# Designing a nanobody against a Comamonadaceae response regulator

The target, a response regulator from Comamonadaceae: MHLQAYVIEDNPTIRENLVGTLEELTSVRVAGTSATEDEAIGWIEANPDGWDLVIVDLFLKQGSGIHLAERIARRRPSQKIVVFSNYINPSVRKRCAQIGVDAVFDKSTEIDALVDYCAHQCFRIAQAHREAA

The starting nanobody, numbered sequentially like the target: QVQLQESGGGLVQPGGSLRLSCAASGSLLSLYVVGWYRQPPGKQREWVATIGRSGTLFYADSVKGRFAISRDNAKNTVYLQMNDLKPEDTAVYYCNALLRGRFSWGQGTQVTVSS

In silico complex, binder last:
């Protein structure tokens, strides 16, 4: 029922606000968070089927979000990798597309679009609700 | 809690067009993410299109370029404009609205594209 999301963000205020917004405004469940590339890879490798959505900040104090996205790009078609980061420009968008990132959102201007995207992903899995009711 | 009523379905020739409406009562639809689903005869329900609260649009690959979802907040209604209809578009069409983790479904409207 709930879309399982994992969030990689090293700013605790941004992380807490993002998690709260997603869980309040969508039917996303945040299954975990990390502040570093190494923590994120560890969780993802231990939970290969435990996520539907990964939200990655490209600029981490420890590690690289772009390298993380490359590392996890090989996944099931139902699993989505989304970048939510500052300093998004056409070159960064092109690089993310080459890696196979499903969507890219600029933190300064596109939080509402990210929330819409996550809600849309919940809609893609929601067909079971109508049948179960 | 929002109540949804679909309308605008009917019988249409291949290549034709229909506009479906999802009218809401009991709440403002502008507060919701709204989607259209369809259930073809004998098949599972499938997602068609979504419009987000901020206006972001999403479409299934099978309808991209032919269908357009839109929102008219003054009429508390979401629309699905369906162009270049094909026999495989035959289905019951449902609208669905999401707010605060809760989904609300309409009753459905039949679309039939006859060969």
């Amino acid at each position: 029922m709930h879309l399982q999301a994992y969030v990689i963000e090293d700013n605790p205020t941004i992380r807490e606000n993002l998690v709260g917004t997603l869980e309040e405004l969508t039917s996303v469940r945040v299954a975990g968070t990390s502040a570093t590339e190494d923590e994120a890879i560890g969780w993802i490798e231990a939970n290969p089927d435990g996520w539907d959505l990964v939200i990655v900040d490209l600029f981490l104090k420890q590690g690289s979000g772009i390298h993380l996205a490359e590392r996890i790009a090989r996944r099931r078609p139902s699993q989505k990798i989304v970048v939510f980061s500052n300093y998004i420009n056409p070159s960064v968008r092109k690089r993310c597309a080459q890696i196979g990132v499903d969507a890219v959102f600029d933190k300064s201007t596109e939080i509402d679009a990210l929330v819409d995207y996550c809600a849309h992903q919940c809609f893609r899995i929601a067909q079971a609700h109508r049948e179960a009711a | 809690q929002v109540q949804l009523q679909e309308s605008g379905g009917g019988l249409v020739q291949p290549g034709g067009s229909l506009r479906l409406s999802c009218a809401a009562s009991g709440s403002l639809l502008s507060l919701y993410v709204v989607g259209w689903y369809r259930q073809p005869p004998g098949k599972q329900r499938e997602w068609v299109a979504t419009i987000g609260r901020s206006g972001t649009l999403f479409y299934a690959d099978s309808v991209k370029g032919r269908f357009a979802i839109s929102r008219d907040n003054a009429k508390n209604t979401v629309y699905l404009q369906m162009n270049d209809l094909k026999p495989e578009d035959t289905a019951v069409y449902y609208c669905n609205a999401l707010l605060r983790g809760r989904f609300s479904w309409g009753q459905g409207t039949q679309v039939t594209v006859s060969s």

All structures and changes in binding described here are computed, and none has been confirmed by measurement.

## The CDR3 and CDR2 loops

Round 1 makes the CDR3 replacements L98P + G101K + F103M. Leu98 rests against the target's Ala119 and Phe123, Phe103 covers its Cys122, Phe123 and Ala126, and Gly101 skims its residues 24, 26 and 27. Our model suggests that the combination severely hinders recognition, leaving no reliable pose. Proline may distort the loop, but the individual effects cannot be separated. The starting sequence remains the working design.

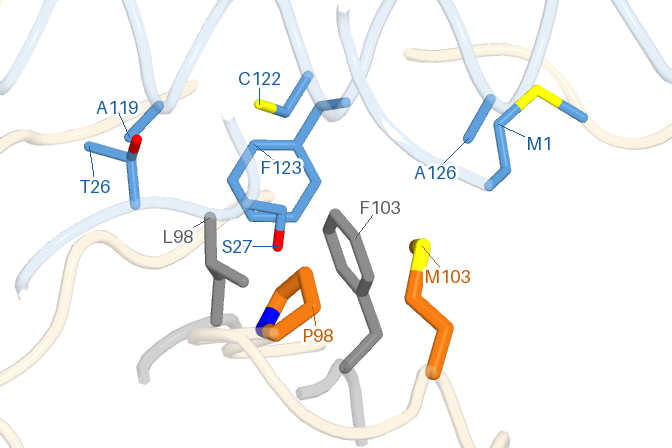
L98P + F103M near the target's Ala119, Cys122 and Phe123, with old side chains gray, new ones orange and target residues blue. Here and below, any dashes link polar atoms that lie close in one sampled model; the discussion ignores those that don't recur across predictions.

In round 2, S54G + R100N alters CDR2's Ser54, which hydrogen-bonds to the target's Asp116, and CDR3's Arg100, which forms a salt bridge with its Glu24. Scoring suggests poorer binding, and the pair is dropped. The pose is uncertain, perhaps because a hydroxyl and a positive charge that served acidic partners disappear together.

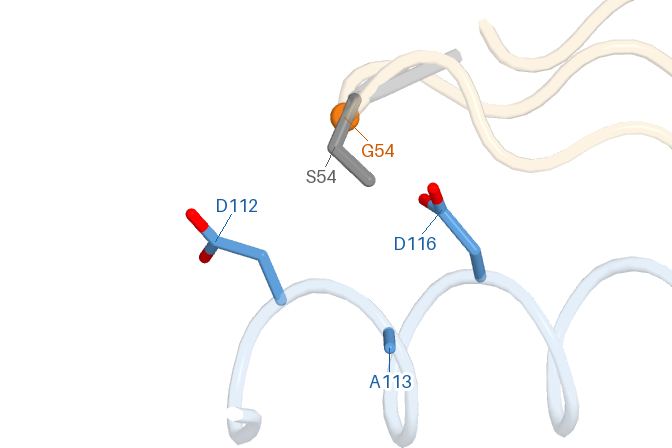
S54G beside the target's Asp112, Ala113 and Asp116.

Round 3, G35V + G101P, replaces glycines that only graze the target, Gly35 of CDR1 near its Phe123 and Gly101 near its Ser27. This variant is predicted to be a worse binder than the working design and is set aside. No dependable complex emerges; either site may need glycine's small size or flexibility.

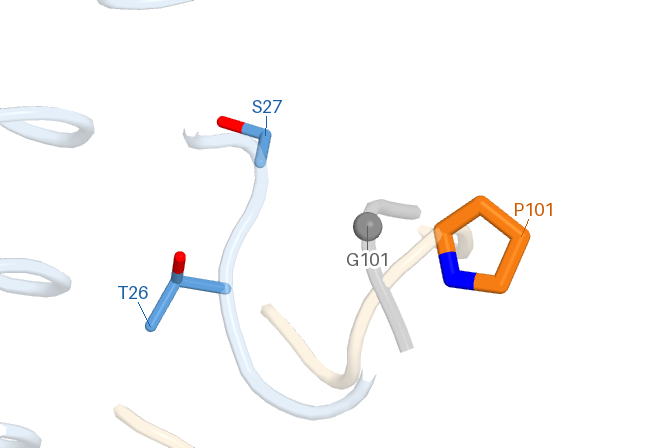
G101P, laid onto the earlier pose, near the target's Thr26 and Ser27.

Round 4 combines S54G + F58L in CDR2, where Ser54 bonds to the target's Asp116 and Phe58 lies across its Asp116, Tyr117 and His120. Our model suggests a large loss of recognition, so neither is kept. The binder cannot be placed with confidence, possibly because two holds on one helix weaken at once.

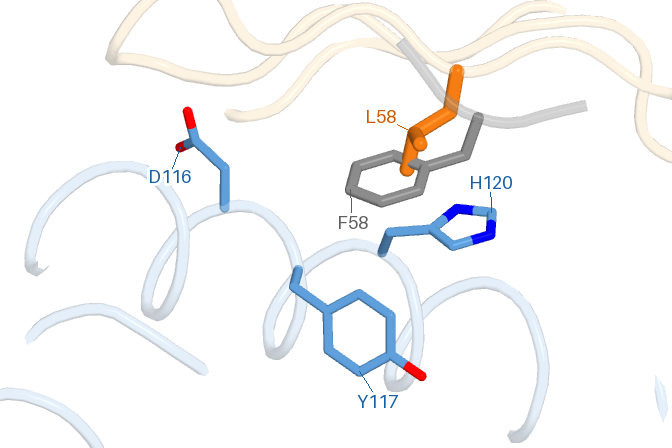
F58L facing the target's Asp116, Tyr117 and His120.

Round 5 tries F58L + G101A + F103V, affecting the rings over the target's His120 and Phe123 and the glycine near its Ser27. Scoring suggests essentially unchanged binding, and the working design stands. The pose shifts: Leu58 keeps only the target's His120, Val103 keeps only Phe123, and Ala101 brushes Ser27. The binder's Val33 loses its packing and Tyr37 a hydrogen bond, while its Arg100 and Trp105 gain contacts that may compensate. Leucine at 58 is therefore tolerable in some settings.

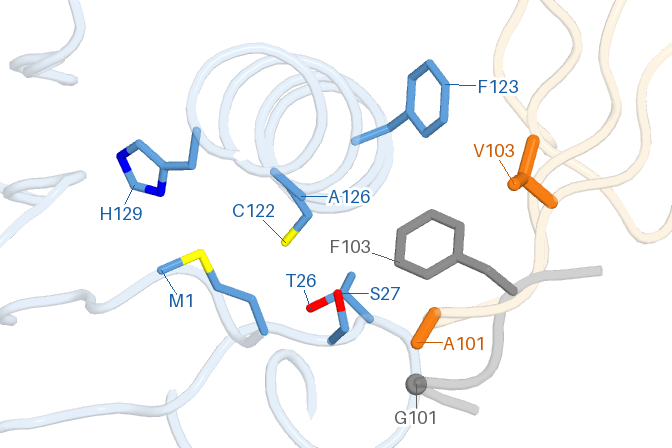
F103V + G101A near the target's Ser27, Cys122 and Phe123.

## The acidic patch and its neighbors

Round 6 introduces V34N + S54K + T56Y. Val34 of CDR1 scarcely reaches the target's Phe123, while Ser54 and Thr56 hydrogen-bond to its Asp116 through both side chain and backbone. The variant is predicted to bind better and becomes the working design. Lys54 and Tyr56 retain the backbone bonds and extend to the target's Asp112, with the tyrosine also covering Ala113; Asn34 stays peripheral. Elsewhere, the binder's Gly55 bonds to Asp116, its Gly101 bonds to Ser27 and its Trp47 meets Phe123, although Arg100 loses its salt bridge. Broader coverage and a positive charge near the aspartates plausibly outweigh the lost bonds.

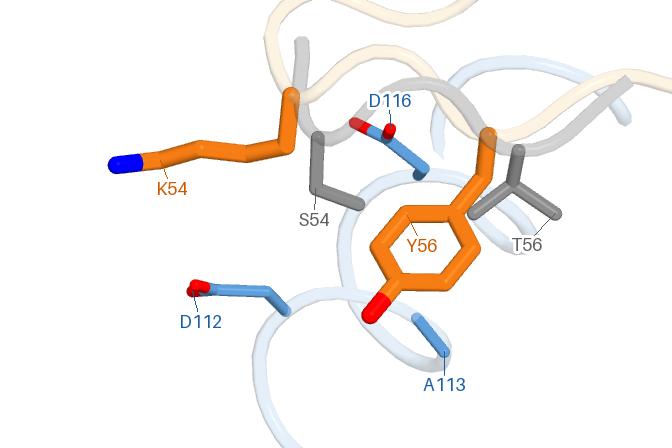
T56Y + S54K beside the target's Asp112, Ala113 and Asp116.

In round 7, V33T + R53P changes CDR1's Val33, seated on the target's Ala119 and Phe123, and CDR2's Arg53, which hydrogen-bonds to its Asp116 and the backbone of its Leu25. Our model suggests greatly enhanced recognition, and both are carried forward. Thr33 preserves valine's contacts, whereas Pro53 gives up arginine's bonds and touches the target only lightly. Lys54 now forms a salt bridge with the target's Asp112 and rests on Val115, and Leu98 reaches Ser27. Proline may stiffen CDR2 in a favorable shape, though neither replacement is tested alone.

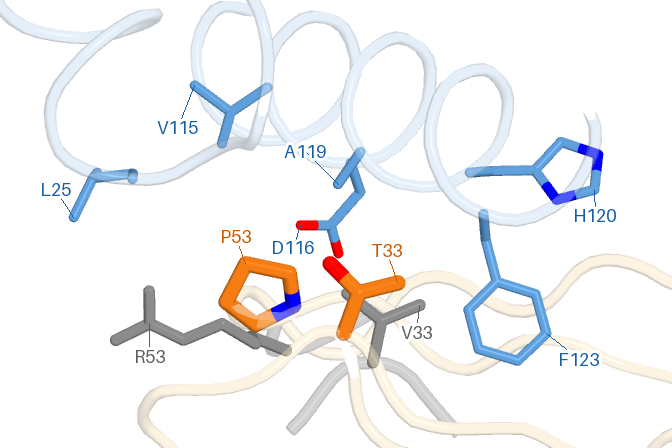
V33T + R53P near the target's Leu25, Asp116, Ala119 and Phe123.

Round 8 makes T33N + G101I. Thr33 contacts the target's Ala119 and Phe123, and the backbone of Gly101 bonds to its Met1 and Ser27. Scoring suggests much poorer binding, and the pair is discarded. With no trustworthy pose, one can only infer that asparagine suits the nonpolar patch poorly or that isoleucine crowds the loop.

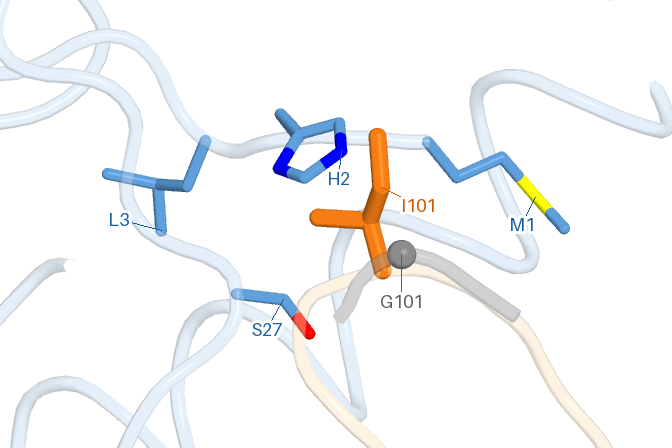
G101I, laid onto the earlier pose, near the target's Met1, His2 and Ser27.

Round 9 tests K54S + Y56I + F103Y. Lys54 pairs with the target's Asp112, Tyr56 spans its Asp112, Ala113 and Asp116, and Phe103 touches its Met1 and Phe123. The variant is expected to bind far worse and is not retained. Ser54 regains a hydrogen bond to Asp116 but cannot supply the salt bridge, and Ile56 no longer reaches Asp112. Tyr103 trades its former partners for Ala126 and a bond to the Cys122 backbone, while Gly101 releases Met1. The new bonds apparently cannot repay these losses.

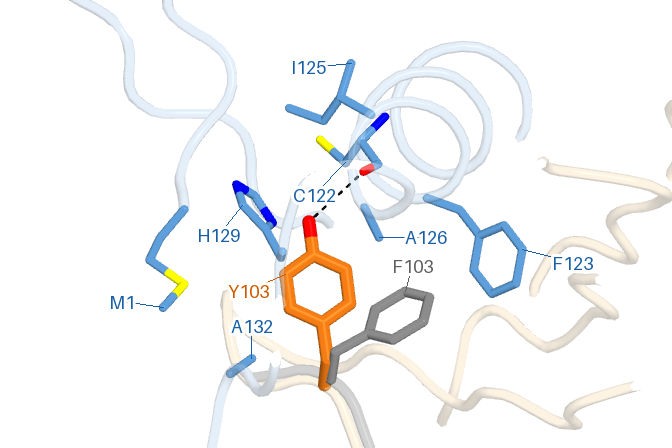
F103Y near the target's Met1, Cys122, Phe123 and Ala126.

## The surface around the target's Phe123

Round 10 brings L99R + F103H to CDR3, where Leu99 just brushes the target's Ser27 and Phe103 meets its Met1 and Phe123. Our model suggests improved recognition, making this the working design. His103 lies against Phe123 and Ala126, and Arg99 remains marginal. A compact, polar ring may suit this edge of the interface, but the contacts do not clearly explain the gain.

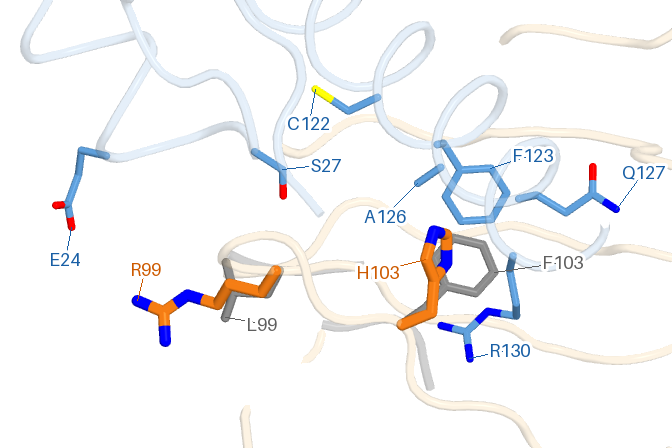
F103H + L99R near the target's Ser27, Phe123 and Ala126.

Round 11 revisits those sites with R99K + H103W, Arg99 being near the target's Ser27 and His103 on its Phe123 and Ala126. Scoring suggests weaker binding, so arginine and histidine stay. The new residues keep the same partners, but Pro53 loses the target's Ala119, and the framework's Arg45 approaches the target's like-charged Arg130. The bulkier ring may nudge the whole binder.

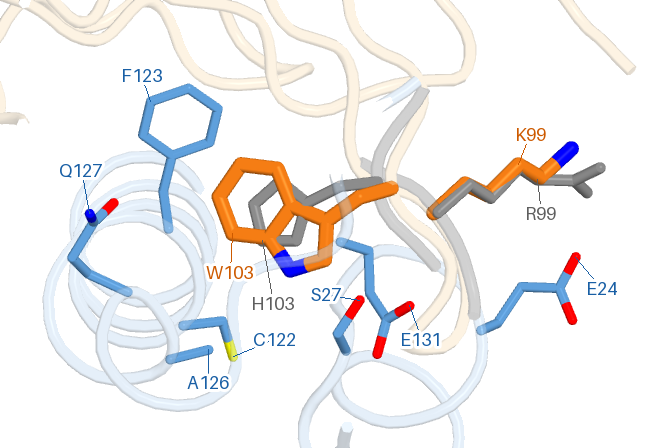
H103W + R99K near the target's Ser27, Phe123 and Ala126.

In round 12, T50V + L98W replaces CDR2's Thr50, which hydrogen-bonds to the target's His120 and touches its Phe123, and Leu98, which contacts its Ser27, Cys122 and Phe123. This variant is predicted to be a much worse binder and is dropped. Its pose is unresolved. Valine lacks threonine's bonding hydroxyl, and tryptophan may overfill leucine's space.

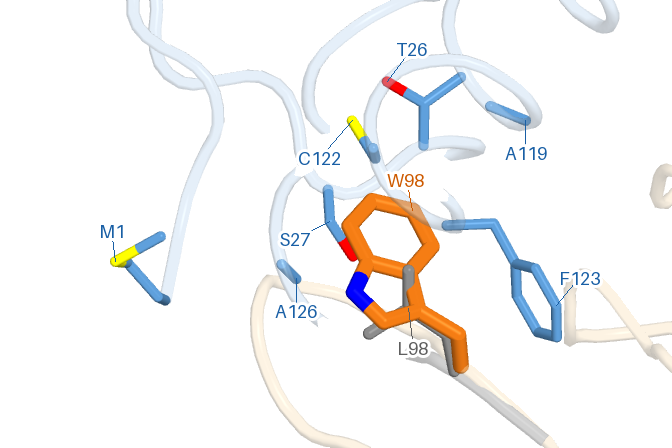
L98W, laid onto the earlier pose, near the target's Ser27, Cys122 and Phe123.

Round 13 applies Y56F + L98F to the tyrosine on the target's acidic patch and the leucine beside its Phe123. Our model suggests impaired recognition, and the working design is unchanged. Phe56 keeps tyrosine's contacts, and Phe98 adds the target's Ala126 to leucine's, so the contacts do not account for the decline. A missing hydroxyl or a strained fit could contribute.

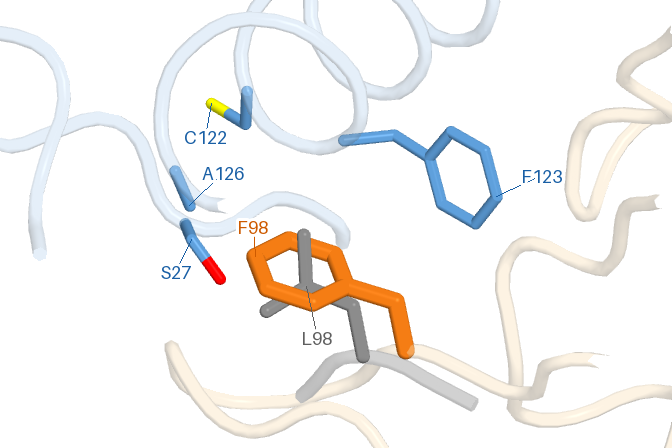
L98F among the target's Ser27, Cys122, Phe123 and Ala126.

## Side chains along the target's helix

Round 14, Y56M + F58L, exchanges the CDR2 rings that together cover the target's Asp112, Ala113, Asp116, Tyr117 and His120. Scoring suggests far poorer binding, and both rings are retained. No convincing pose is found, perhaps because aliphatic chains at both sites cover the helix less well than flat rings.

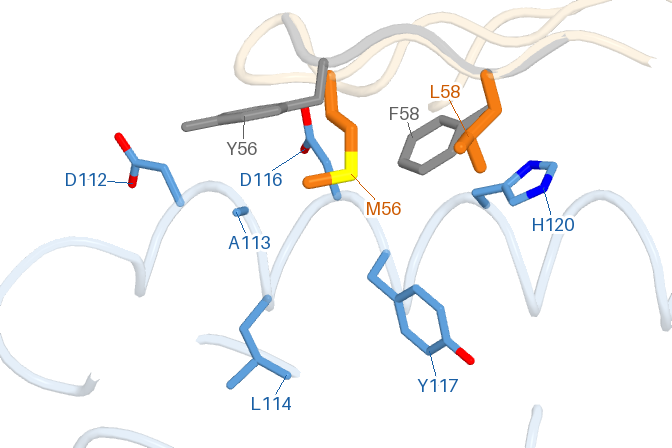
Y56M + F58L, laid onto the earlier pose, along the target's Asp112, Asp116, Tyr117 and His120.

Round 15 makes G52Y + L98G + R100I. Gly52 of CDR2 grazes the target's Asp116, Leu98 sits against its Ser27, Cys122 and Phe123, and Arg100 bonds to Ser27 and again pairs with Glu24. The variant is predicted to bind much worse and is set aside. Its placement is unreliable; crowding at 52, a cavity at 98 and the missing charge at 100 are all possible causes.

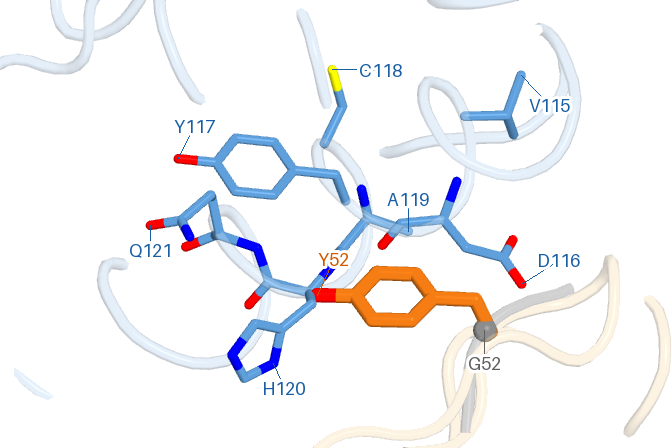
G52Y, laid onto the earlier pose, near the target's Asp116, Ala119 and His120.

Round 16 pairs G35Q + Y56W, changing the glycine near the target's Phe123 and the tyrosine over its Asp112, Ala113 and Asp116. Our model suggests sharply reduced recognition, so neither is adopted. The complex is poorly defined, and either larger side chain might be difficult to accommodate.

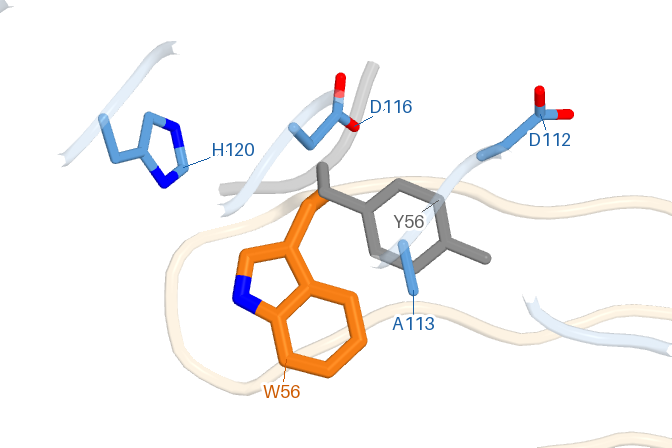
Y56W beside the target's Asp112, Ala113 and Asp116.

Round 17 tries G35E + L98F, where Gly35 lightly touches the target's Phe123 and Leu98 rests against it. Scoring suggests much weaker binding, and the pair is discarded. No credible pose remains. Since L98F allowed one in round 13, suspicion falls on glutamate, which may force bulk and charge into a tight space.

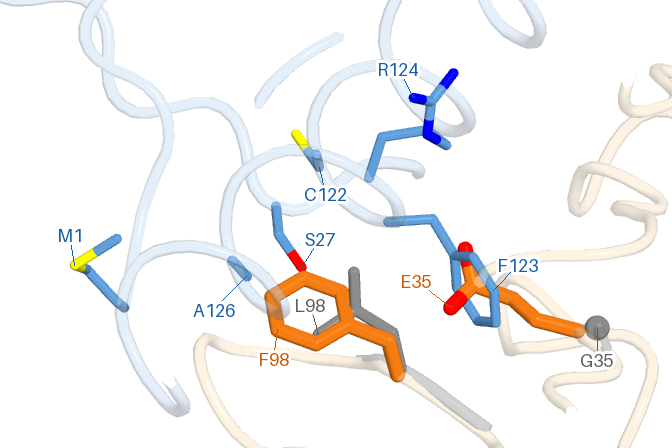
L98F + G35E, laid onto the earlier pose, near the target's Cys122, Phe123 and Arg124.

## What the target wants from a binder

The best design, from round 10, carries V33T + V34N + R53P + S54K + T56Y + L99R + F103H. It has a confidently modelled interface and is predicted to bind far better than the starting nanobody.

Its sequence is: QVQLQESGGGLVQPGGSLRLSCAASGSLLSLYTNGWYRQPPGKQREWVATIGPKGYLFYADSVKGRFAISRDNAKNTVYLQMNDLKPEDTAVYYCNALRRGRHSWGQGTQVTVSS

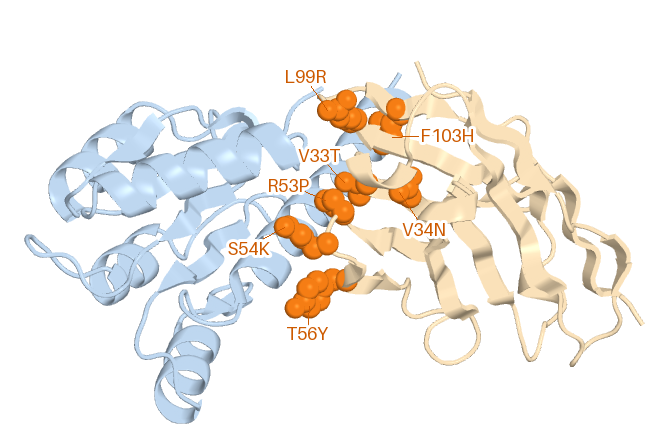
The final complex, with the target pale blue, the binder pale orange and side chains that differ from the start as orange spheres.

The predictions favor a binder that follows the target's helix from Asp112 to Gln127. At the acidic end, they favor a positive Lys54 for Asp112, a broad Tyr56, and backbone bonds from binder residues 54 to 56 to Asp116, with Pro53 possibly setting the loop's shape. The target's His120 takes a hydrogen bond from Thr50 and aromatic packing from Trp47 and Phe58. Its Phe123 is enclosed by the binder's Tyr37 and Trp47 and the more compact Thr33, Asn96, Leu98 and His103. Alongside, the binder's Arg100 supplies a charge for Glu24, and the backbone of Gly101 bonds to Met1 and Ser27.

The predictions argue against adding side chains at the binder's Gly35 or Gly52, placing bulk or proline at 101, resizing Leu98, enlarging His103, or removing both CDR2 rings at 56 and 58. Because every round combines replacements, these preferences are firmer for the combinations than for any single residue.